Target, the Arm DNA-binding domain-containing protein from Campylobacter: MASFANDLALKKFTLKNKNREWVKDDGVKFLYVLAYKTQKETTKTFYFKYQESDEKRTTKQIRLGKYPSITLAEARAKALELERLRDRGEDLQLATAK

Starting nanobody, numbered sequentially along its chain: QVQLQESGGGLVQAGGSLTLSCAVSGLTFSLYAMGWFRQAPGKEREFVAAINDGNGRTYYTDSVKGRFTISRDNAKNTVFLQMNSLKPEDTAVYYCAASLLRISPSQLREDRFLYWGQGTQVTVSS

A model of the two together, with the target as the first chain:
């Protein structure tokens, strides 16, 4: 899986032979970017991705917002907050992005 | 433990004013968008106002624009709703809500909000 370490790397990331790709943040464990190629540019949307404690280990995702309207620093802070809430046993009942 | 606690509701004459407050604990308050919703008897809960984290941008339902003002004080972990020029149709239970997601005009729905208060009654008499 492709990854990025900082804002410059995220800003410069582009897709090669795909229309979409998940890119992992090196900085925060559950933070990911969905990169999606349009005709002119790559859009980048932050997600918090985790697995439910069900039998199937279903992957859940929470949309945090589109880069750069939400900054990498803001996305990292929000992902860490979700991780803390999850570690406390809080049920994460957030709407998925549409 | 997360708690959102509304206060400031009550009975007021039409044309009057009230200020609602919502004290928040158990969250990193500055990371959350905050919202006010209301539910009149026999109706579905509806969006009233929201204020984003970070940029502080505000949103209002059309029926309250120019009359209601949402604000926040991150140092006090509190969001406020100043309600002026109150009308009988503003009568409802008002709920405070918190969302970790930044709010846009297309996302002024209650399923975007993770945490909710118990509500405070506002009654506007003719």
């Amino acid at each position: 899986m492709a990854s990025f370490a900082n804002d410059l790397a995220l800003k410069k990331f582009t897709l090669k032979n795909k229309n979409r790709e998940w890119v992992k943040d090196d900085g925060v464990k559950f933070l990911y970017v969905l990169a999606y190629k349009t005709q002119k540019e790559t859009t980048k949307t932050f997600y918090f991705k985790y697995q439910e404690s069900d039998e199937k280990r279903t992957t859940k995702q929470i949309r945090l917002g589109k880069y750069p309207s939400i900054t990498l620093a803001e996305a990292r802070a929000k992902a860490l907050e979700l991780e803390r809430l999850r570690d406390r046993g809080e049920d994460l009942q957030l709407a998925t992005a549409k | 433990q997360v708690q959102l606690q509304e206060s400031g509701g009550g009975l007021v004459q039409a044309g009057g004013s009230l200020t609602l407050s919502c004290a928040v604990s158990g969250l990193t308050f500055s990371l959350y968008a905050m919202g006010w919703f209301r539910q009149a008897p026999g109706k579905e809960r509806e969006f009233v106002a929201a204020i984003n984290d970070g940029n502080g941008r505000t949103y209002y339902t059309d029926s309250v624009k120019g009359r209601f003002t949402i604000s926040r004080d991150n140092a006090k972990n509190t969001v406020f709703l100043q309600m002026n020029s109150l009308k009988p149709e503003d009568t409802a239970v008002y709920y405070c809500a918190a969302s970790l997601l930044r709010i846009s005009p297309s996302q002024l729905r209650e399923d975007r909000f993770l945490y909710w208060g118990q509500g405070t009654q506002v009654t506007v008499s003719s």

All structures and outcomes described here were predicted by computation, and none was measured.

## Step 1: Y32R, L101I, L114F

In the binder's CDR1, Tyr32 lay against target Glu81 and hydrogen-bonded to it, while in CDR3, Leu101 and Leu114 rested on target Leu64 and Leu94. The variant was a far poorer predicted binder, so the start remained the working design. It could not be placed reliably on the target, and no single substitution can be blamed.

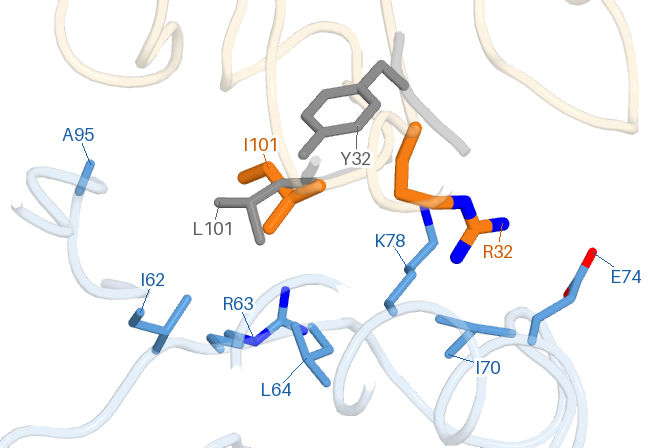
Y32R and L101I overlaid on the earlier pose near target Leu64 and Lys78, with old side chains gray, new ones orange and target residues blue. Here and below, any dashes link polar atoms that lie close in one sampled model; the text counts only contacts that most of the models share.

## Step 2: T28Y

Thr28 in CDR1 hydrogen-bonded to target Glu81 through both backbone and side chain. The substitution was predicted to be neutral and was not kept. Tyrosine retained only the backbone bond, while binder Leu100 gained contact with target Leu94. The threonine hydroxyl therefore seemed dispensable.

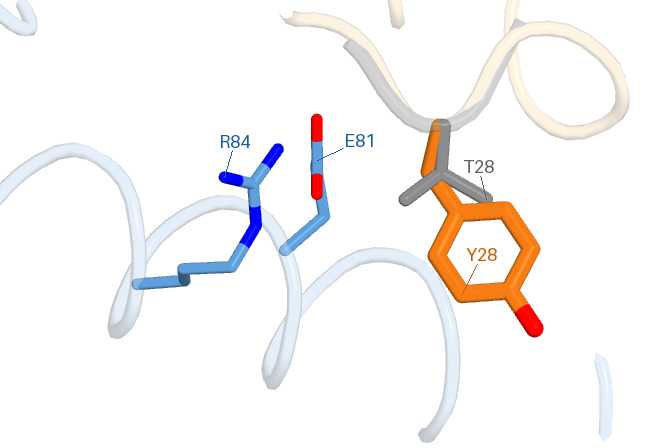
T28Y beside target Glu81 and Arg84.

## Step 3: S99W, R112M

In CDR3, Ser99 had no lasting target contact, and Arg112 only grazed target Leu94 and Ala97. The pair came out ahead in the prediction and entered the working design. The pose shifted: Met112 settled against target Ala95, binder Leu27 reached target Leu85, and binder Leu100 lost its packing with target Glu81. Methionine may suit this nonpolar patch better than arginine. Trp99 made no consistent contact, but its share of the gain is unknown.

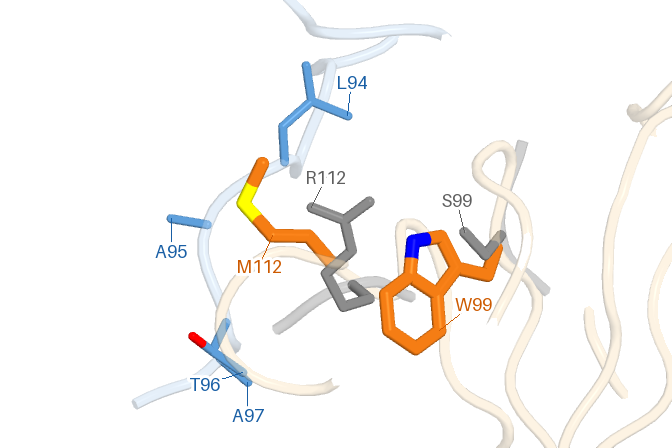
R112M and S99W with target Leu94 through Ala97.

## Step 4: D53A, F113L, Y115H

Asp53 in CDR2 formed a salt bridge with target Lys78. In CDR3, Phe113 brushed target Gln93 and Ala95, and Tyr115 hydrogen-bonded to the backbone of target Asp91. Predicted affinity fell sharply, and the variant was dropped. No dependable pose emerged. Alanine cannot form the salt bridge, though shrinking the two aromatic residues may also have mattered.

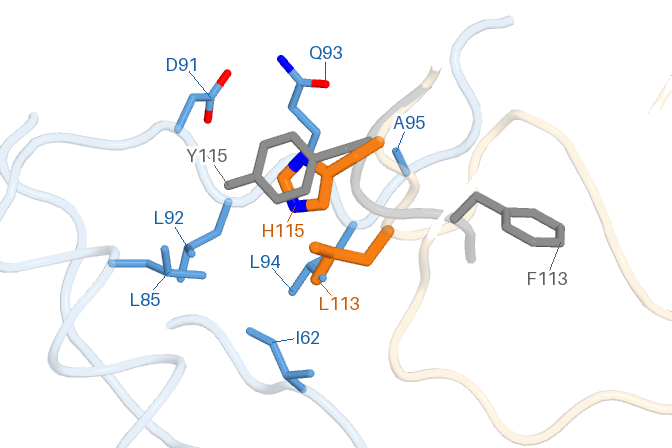
F113L and Y115H overlaid on the earlier pose near target Asp91 through Ala95.

## Step 5: D111E

Asp111 in CDR3 made no regular contact with the target. Lengthening it by one carbon was predicted to be deleterious, so aspartate stayed. Glu111 found no stable partner either, and the contacts do not explain the loss.

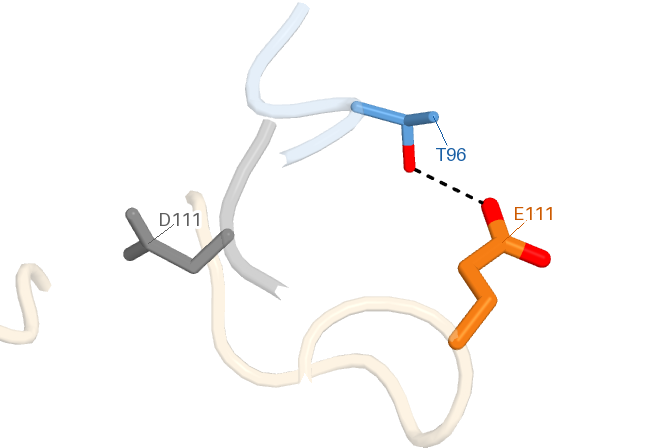
D111E near target Thr96, with the old binder overlaid on the new pose.

## Step 6: L27E, D53A

Leu27 in CDR1 leaned on target Leu85, and binder Asp53 paired with target Lys78. This variant finished far behind in the prediction and was set aside. Its placement was uncertain. A charge beside a nonpolar residue and a missing salt bridge were both plausible costs.

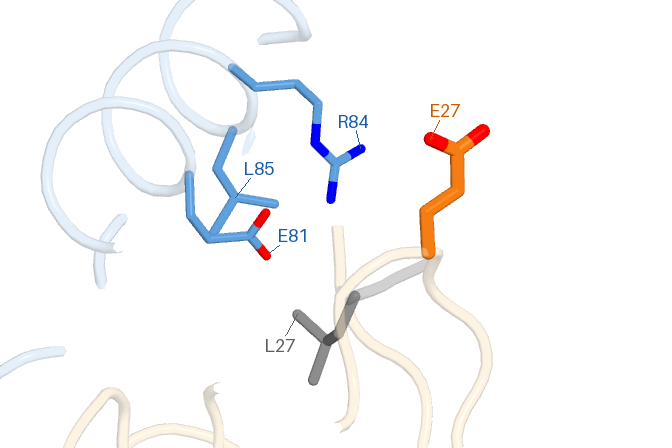
L27E overlaid on the earlier pose beside target Glu81, Arg84 and Leu85.

## Step 7: M112R, L114Y

Binder Met112 sat against target Ala95, while binder Leu114 only skimmed target Gln93 and Leu94. The result was a poorer predicted binder and was not adopted. Tyr114 covered target Leu94 and Ala95, but Arg112 held no lasting contact, and binder Arg102 lost its hydrogen bond to the backbone of target Ser69. The new packing apparently did not offset these losses.

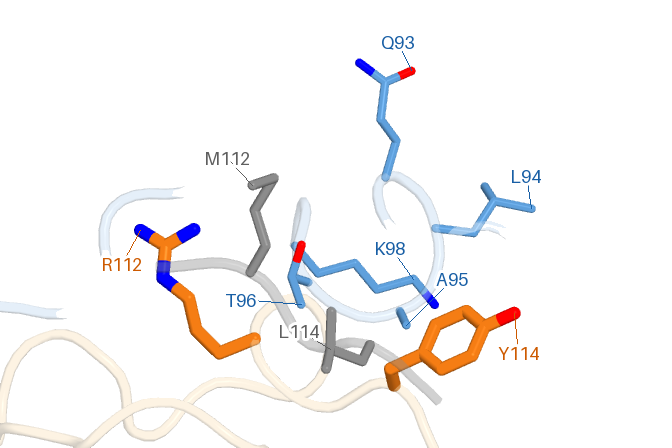
L114Y and M112R with target Gln93 through Thr96.

## Step 8: G26E

Gly26 in CDR1 hydrogen-bonded through its backbone to target Arg88. Predicted affinity fell, and glycine was retained. Glu26 formed a salt bridge with Arg88, but it replaced the backbone bond, and binder Arg102 again let go of target Ser69. An exposed salt bridge may be worth less than the backbone geometry that glycine allows.

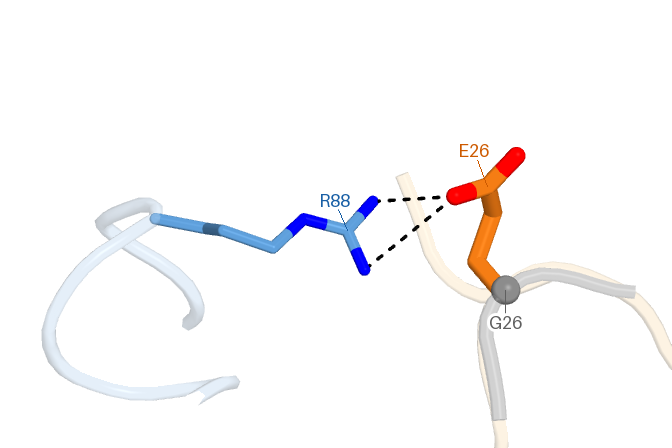
G26E beside target Arg88.

## Step 9: Y32R, D53I

Binder Tyr32 and Asp53 engaged target Glu81 and Lys78, one turn apart on a helix. Replacing both was predicted to be strongly deleterious, and neither change was kept. The model found no trustworthy pose. Arginine could in principle pair with Glu81 but lacks tyrosine's ring, and isoleucine offers Lys78 no countercharge. Either could account for the loss.

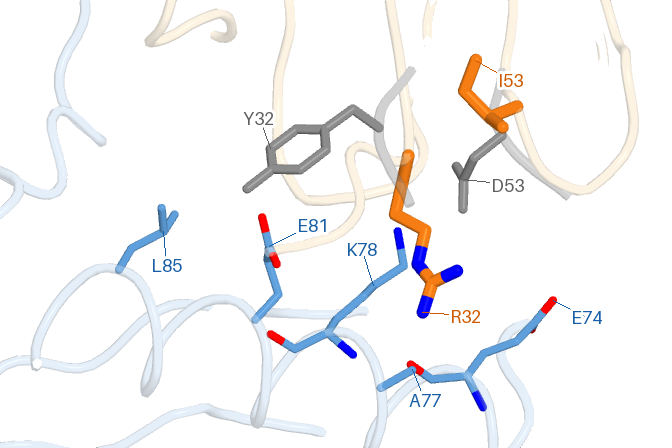
Y32R and D53I overlaid on the earlier pose near target Lys78 and Glu81.

## Step 10: L114E

Binder Leu114 made only light contact with target Gln93 and Leu94. Glutamate here gave a much poorer predicted binder, leaving the working design unchanged. Glu114 lay against Leu94, and the bond between binder Arg102 and target Ser69 disappeared. The neighbouring target loop carries Glu90 and Asp91, so another negative charge was probably unwelcome.

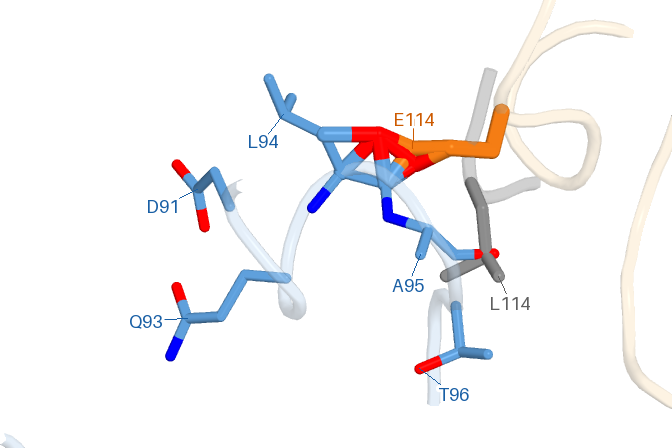
L114E near target Asp91, Gln93 and Leu94.

## Step 11: M112L, L114Y

Binder Met112 contacted target Ala95, and binder Leu114 sat at the edge of target Gln93 and Leu94. The pair came out behind in the prediction and was discarded. Leu112 touched target Thr96 instead. Tyr114 hydrogen-bonded to the backbones of target Asp91 and Leu92 and pressed against both, as well as Leu94. These added contacts leave the loss unexplained. As in step 7, tyrosine arrived as Met112 was removed, so their effects cannot be separated.

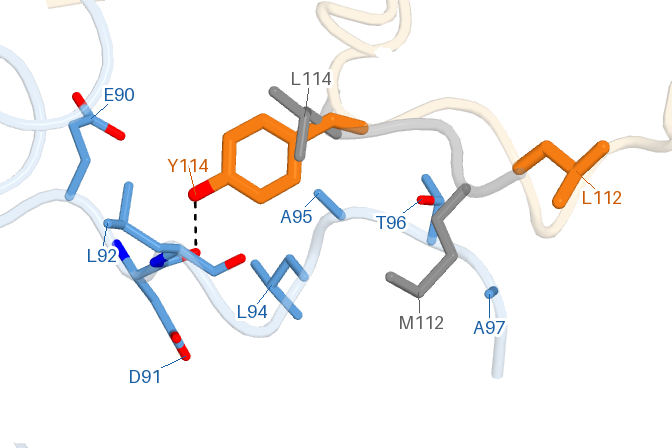
L114Y and M112L with target Asp91, Leu92, Leu94 and Thr96.

## Step 12: Q107K, D111E, M112E

Of these CDR3 residues, only Met112 had a regular partner, target Ala95. Predicted affinity was essentially unchanged, and the trio was not carried forward. Lys107 approached the similarly charged target Arg63, Glu111 brushed target Ala95 and Thr96, and Glu112 had no lasting contact. Binder Val2, in the framework, met target Glu90. Gains and losses may have cancelled.

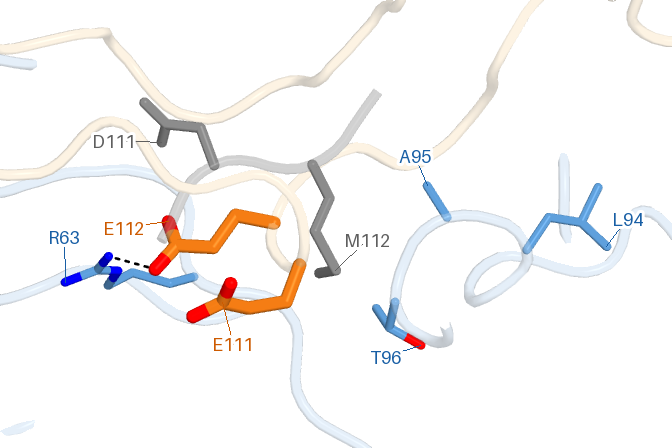
M112E and D111E with target Arg63, Leu94, Ala95 and Thr96.

## Step 13: I103L, D111E, L114R

In CDR3, Ile103 and Asp111 lacked consistent target contacts, and Leu114 grazed target Gln93 and Leu94. The combination was a better predicted binder and became the working design.

Arg114 hydrogen-bonded to the backbones of target Asp91 and Gln93 and lay along Leu94. Leu103 made no regular contact, and Glu111 only skimmed Leu94. Binder Trp99 now reached target Ile62 and Leu82. Against this, binder Leu27 and Leu100 lost their packing with target Leu85 and Lys78 respectively, and binder Arg102 neared the positive Lys78. Arginine plausibly suits position 114 because it donates hydrogen bonds to an acidic loop, although it was never tested alone.

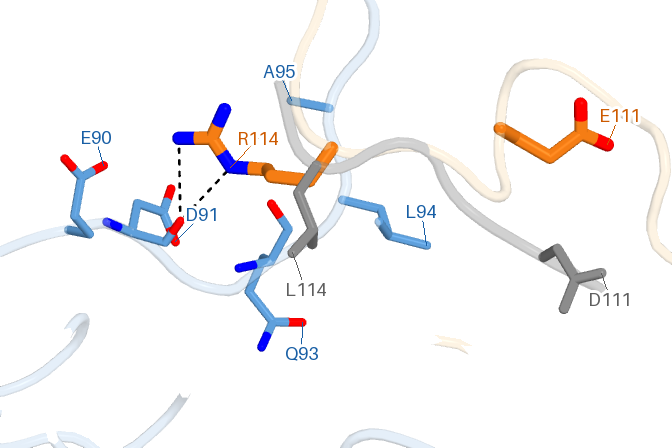
L114R and D111E with target Asp91, Gln93 and Leu94.

## Step 14: Q107K

Binder Gln107 lightly touched target Arg63. The substitution was predicted to be beneficial and joined the working design. Lys107 sat close to Arg63, a pairing of like charges that does not explain the gain. The benefit may have been indirect, since binder Leu100 regained its packing with target Lys78 and binder Arg102 settled against target Ile70.

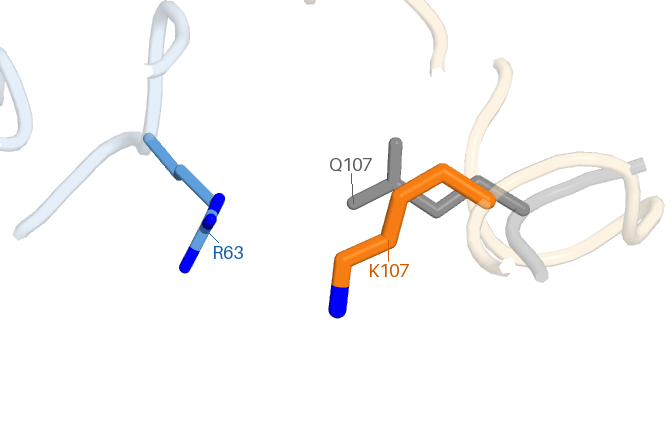
Q107K beside target Arg63.

## Step 15: E111I

Binder Glu111 had only a glancing contact with target Leu94. With isoleucine, predicted affinity fell steeply, so glutamate stayed. Ile111 found no lasting partner, binder Arg114 lost its bond to the backbone of target Gln93, and binder Tyr115 lost one to target Glu90. Position 111 may shape this stretch of CDR3 in a way that depends on its neighbours, which would also fit the differing outcomes with D111E.

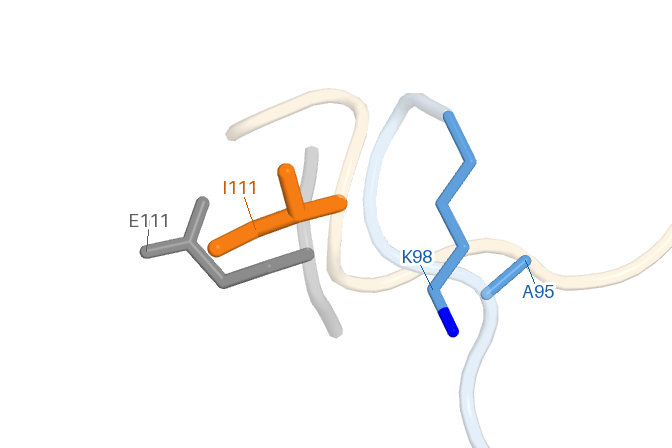
E111I near target Ala95 and Lys98.

## Step 16: L27N, T28S, Y115I

Binder Leu27 brushed target Glu81, binder Thr28 held it by backbone and side chain, and binder Tyr115 hydrogen-bonded to target Glu90. The variant came out far behind in the prediction and was not kept. Asn27 grazed target Glu81 and Arg84, Ser28 kept only the side-chain bond, and Ile115 had no regular contact. Binder Gly26 also lost its bond to target Arg88. Weaker anchoring of both loops probably contributed.

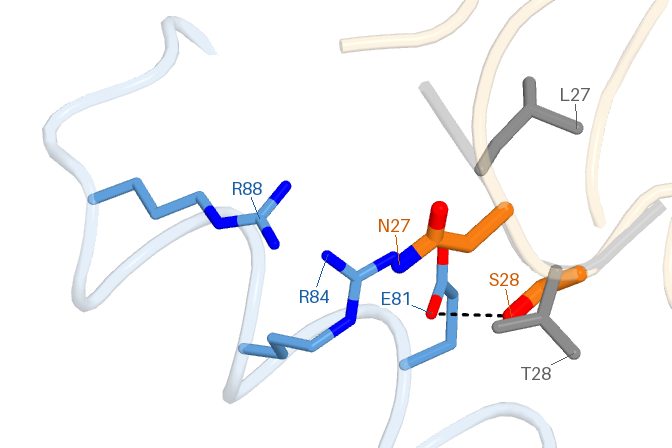
T28S and L27N with target Glu81, Arg84 and Arg88.

## What this target wants

The best design came from step 14 and carried S99W, I103L, Q107K, D111E, R112M and L114R. It was a far better predicted binder than the start, with a confidently modelled interface.

Final sequence: QVQLQESGGGLVQAGGSLTLSCAVSGLTFSLYAMGWFRQAPGKEREFVAAINDGNGRTYYTDSVKGRFTISRDNAKNTVFLQMNSLKPEDTAVYYCAAWLLRLSPSKLREEMFRYWGQGTQVTVSS

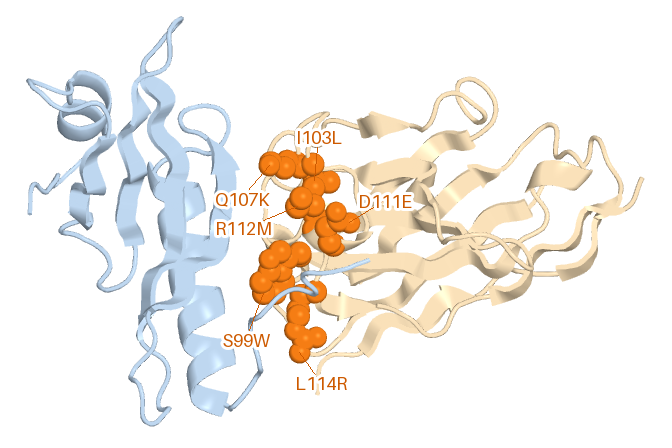
The final complex, with the target pale blue, the binder pale orange and side chains that differ from the start as orange spheres.

Along the target helix, the predictions favor keeping the binder's original partners: Gly26 for its backbone bond to Arg88, the backbone of residue 28 and the aromatic Tyr32 for Glu81, Leu31 against Ala77 and Glu81, and acidic Asp53 for Lys78.

In CDR3, they favor large nonpolar side chains at 99 to 101, where Trp99, Leu100 and Leu101 together covered target Ile62, Leu64, Leu82 and Leu94. Binder Arg102 paired with target Glu74 and bonded to the backbones of Leu64 and Ser69. The target's acidic loop appears to prefer hydrogen-bond donors, namely binder Arg114 for the Asp91 and Gln93 backbones and Tyr115 for Glu90. Binder Lys107 and Glu111 were favored in the final context, probably for indirect reasons.

The predictions argue against glutamate at 26 or 114 and isoleucine at 111. They also discourage replacing Tyr32, Asp53 or Tyr115, although those were only changed alongside other residues. New contacts were a poor guide on their own, since several variants gained them and still fell in predicted affinity.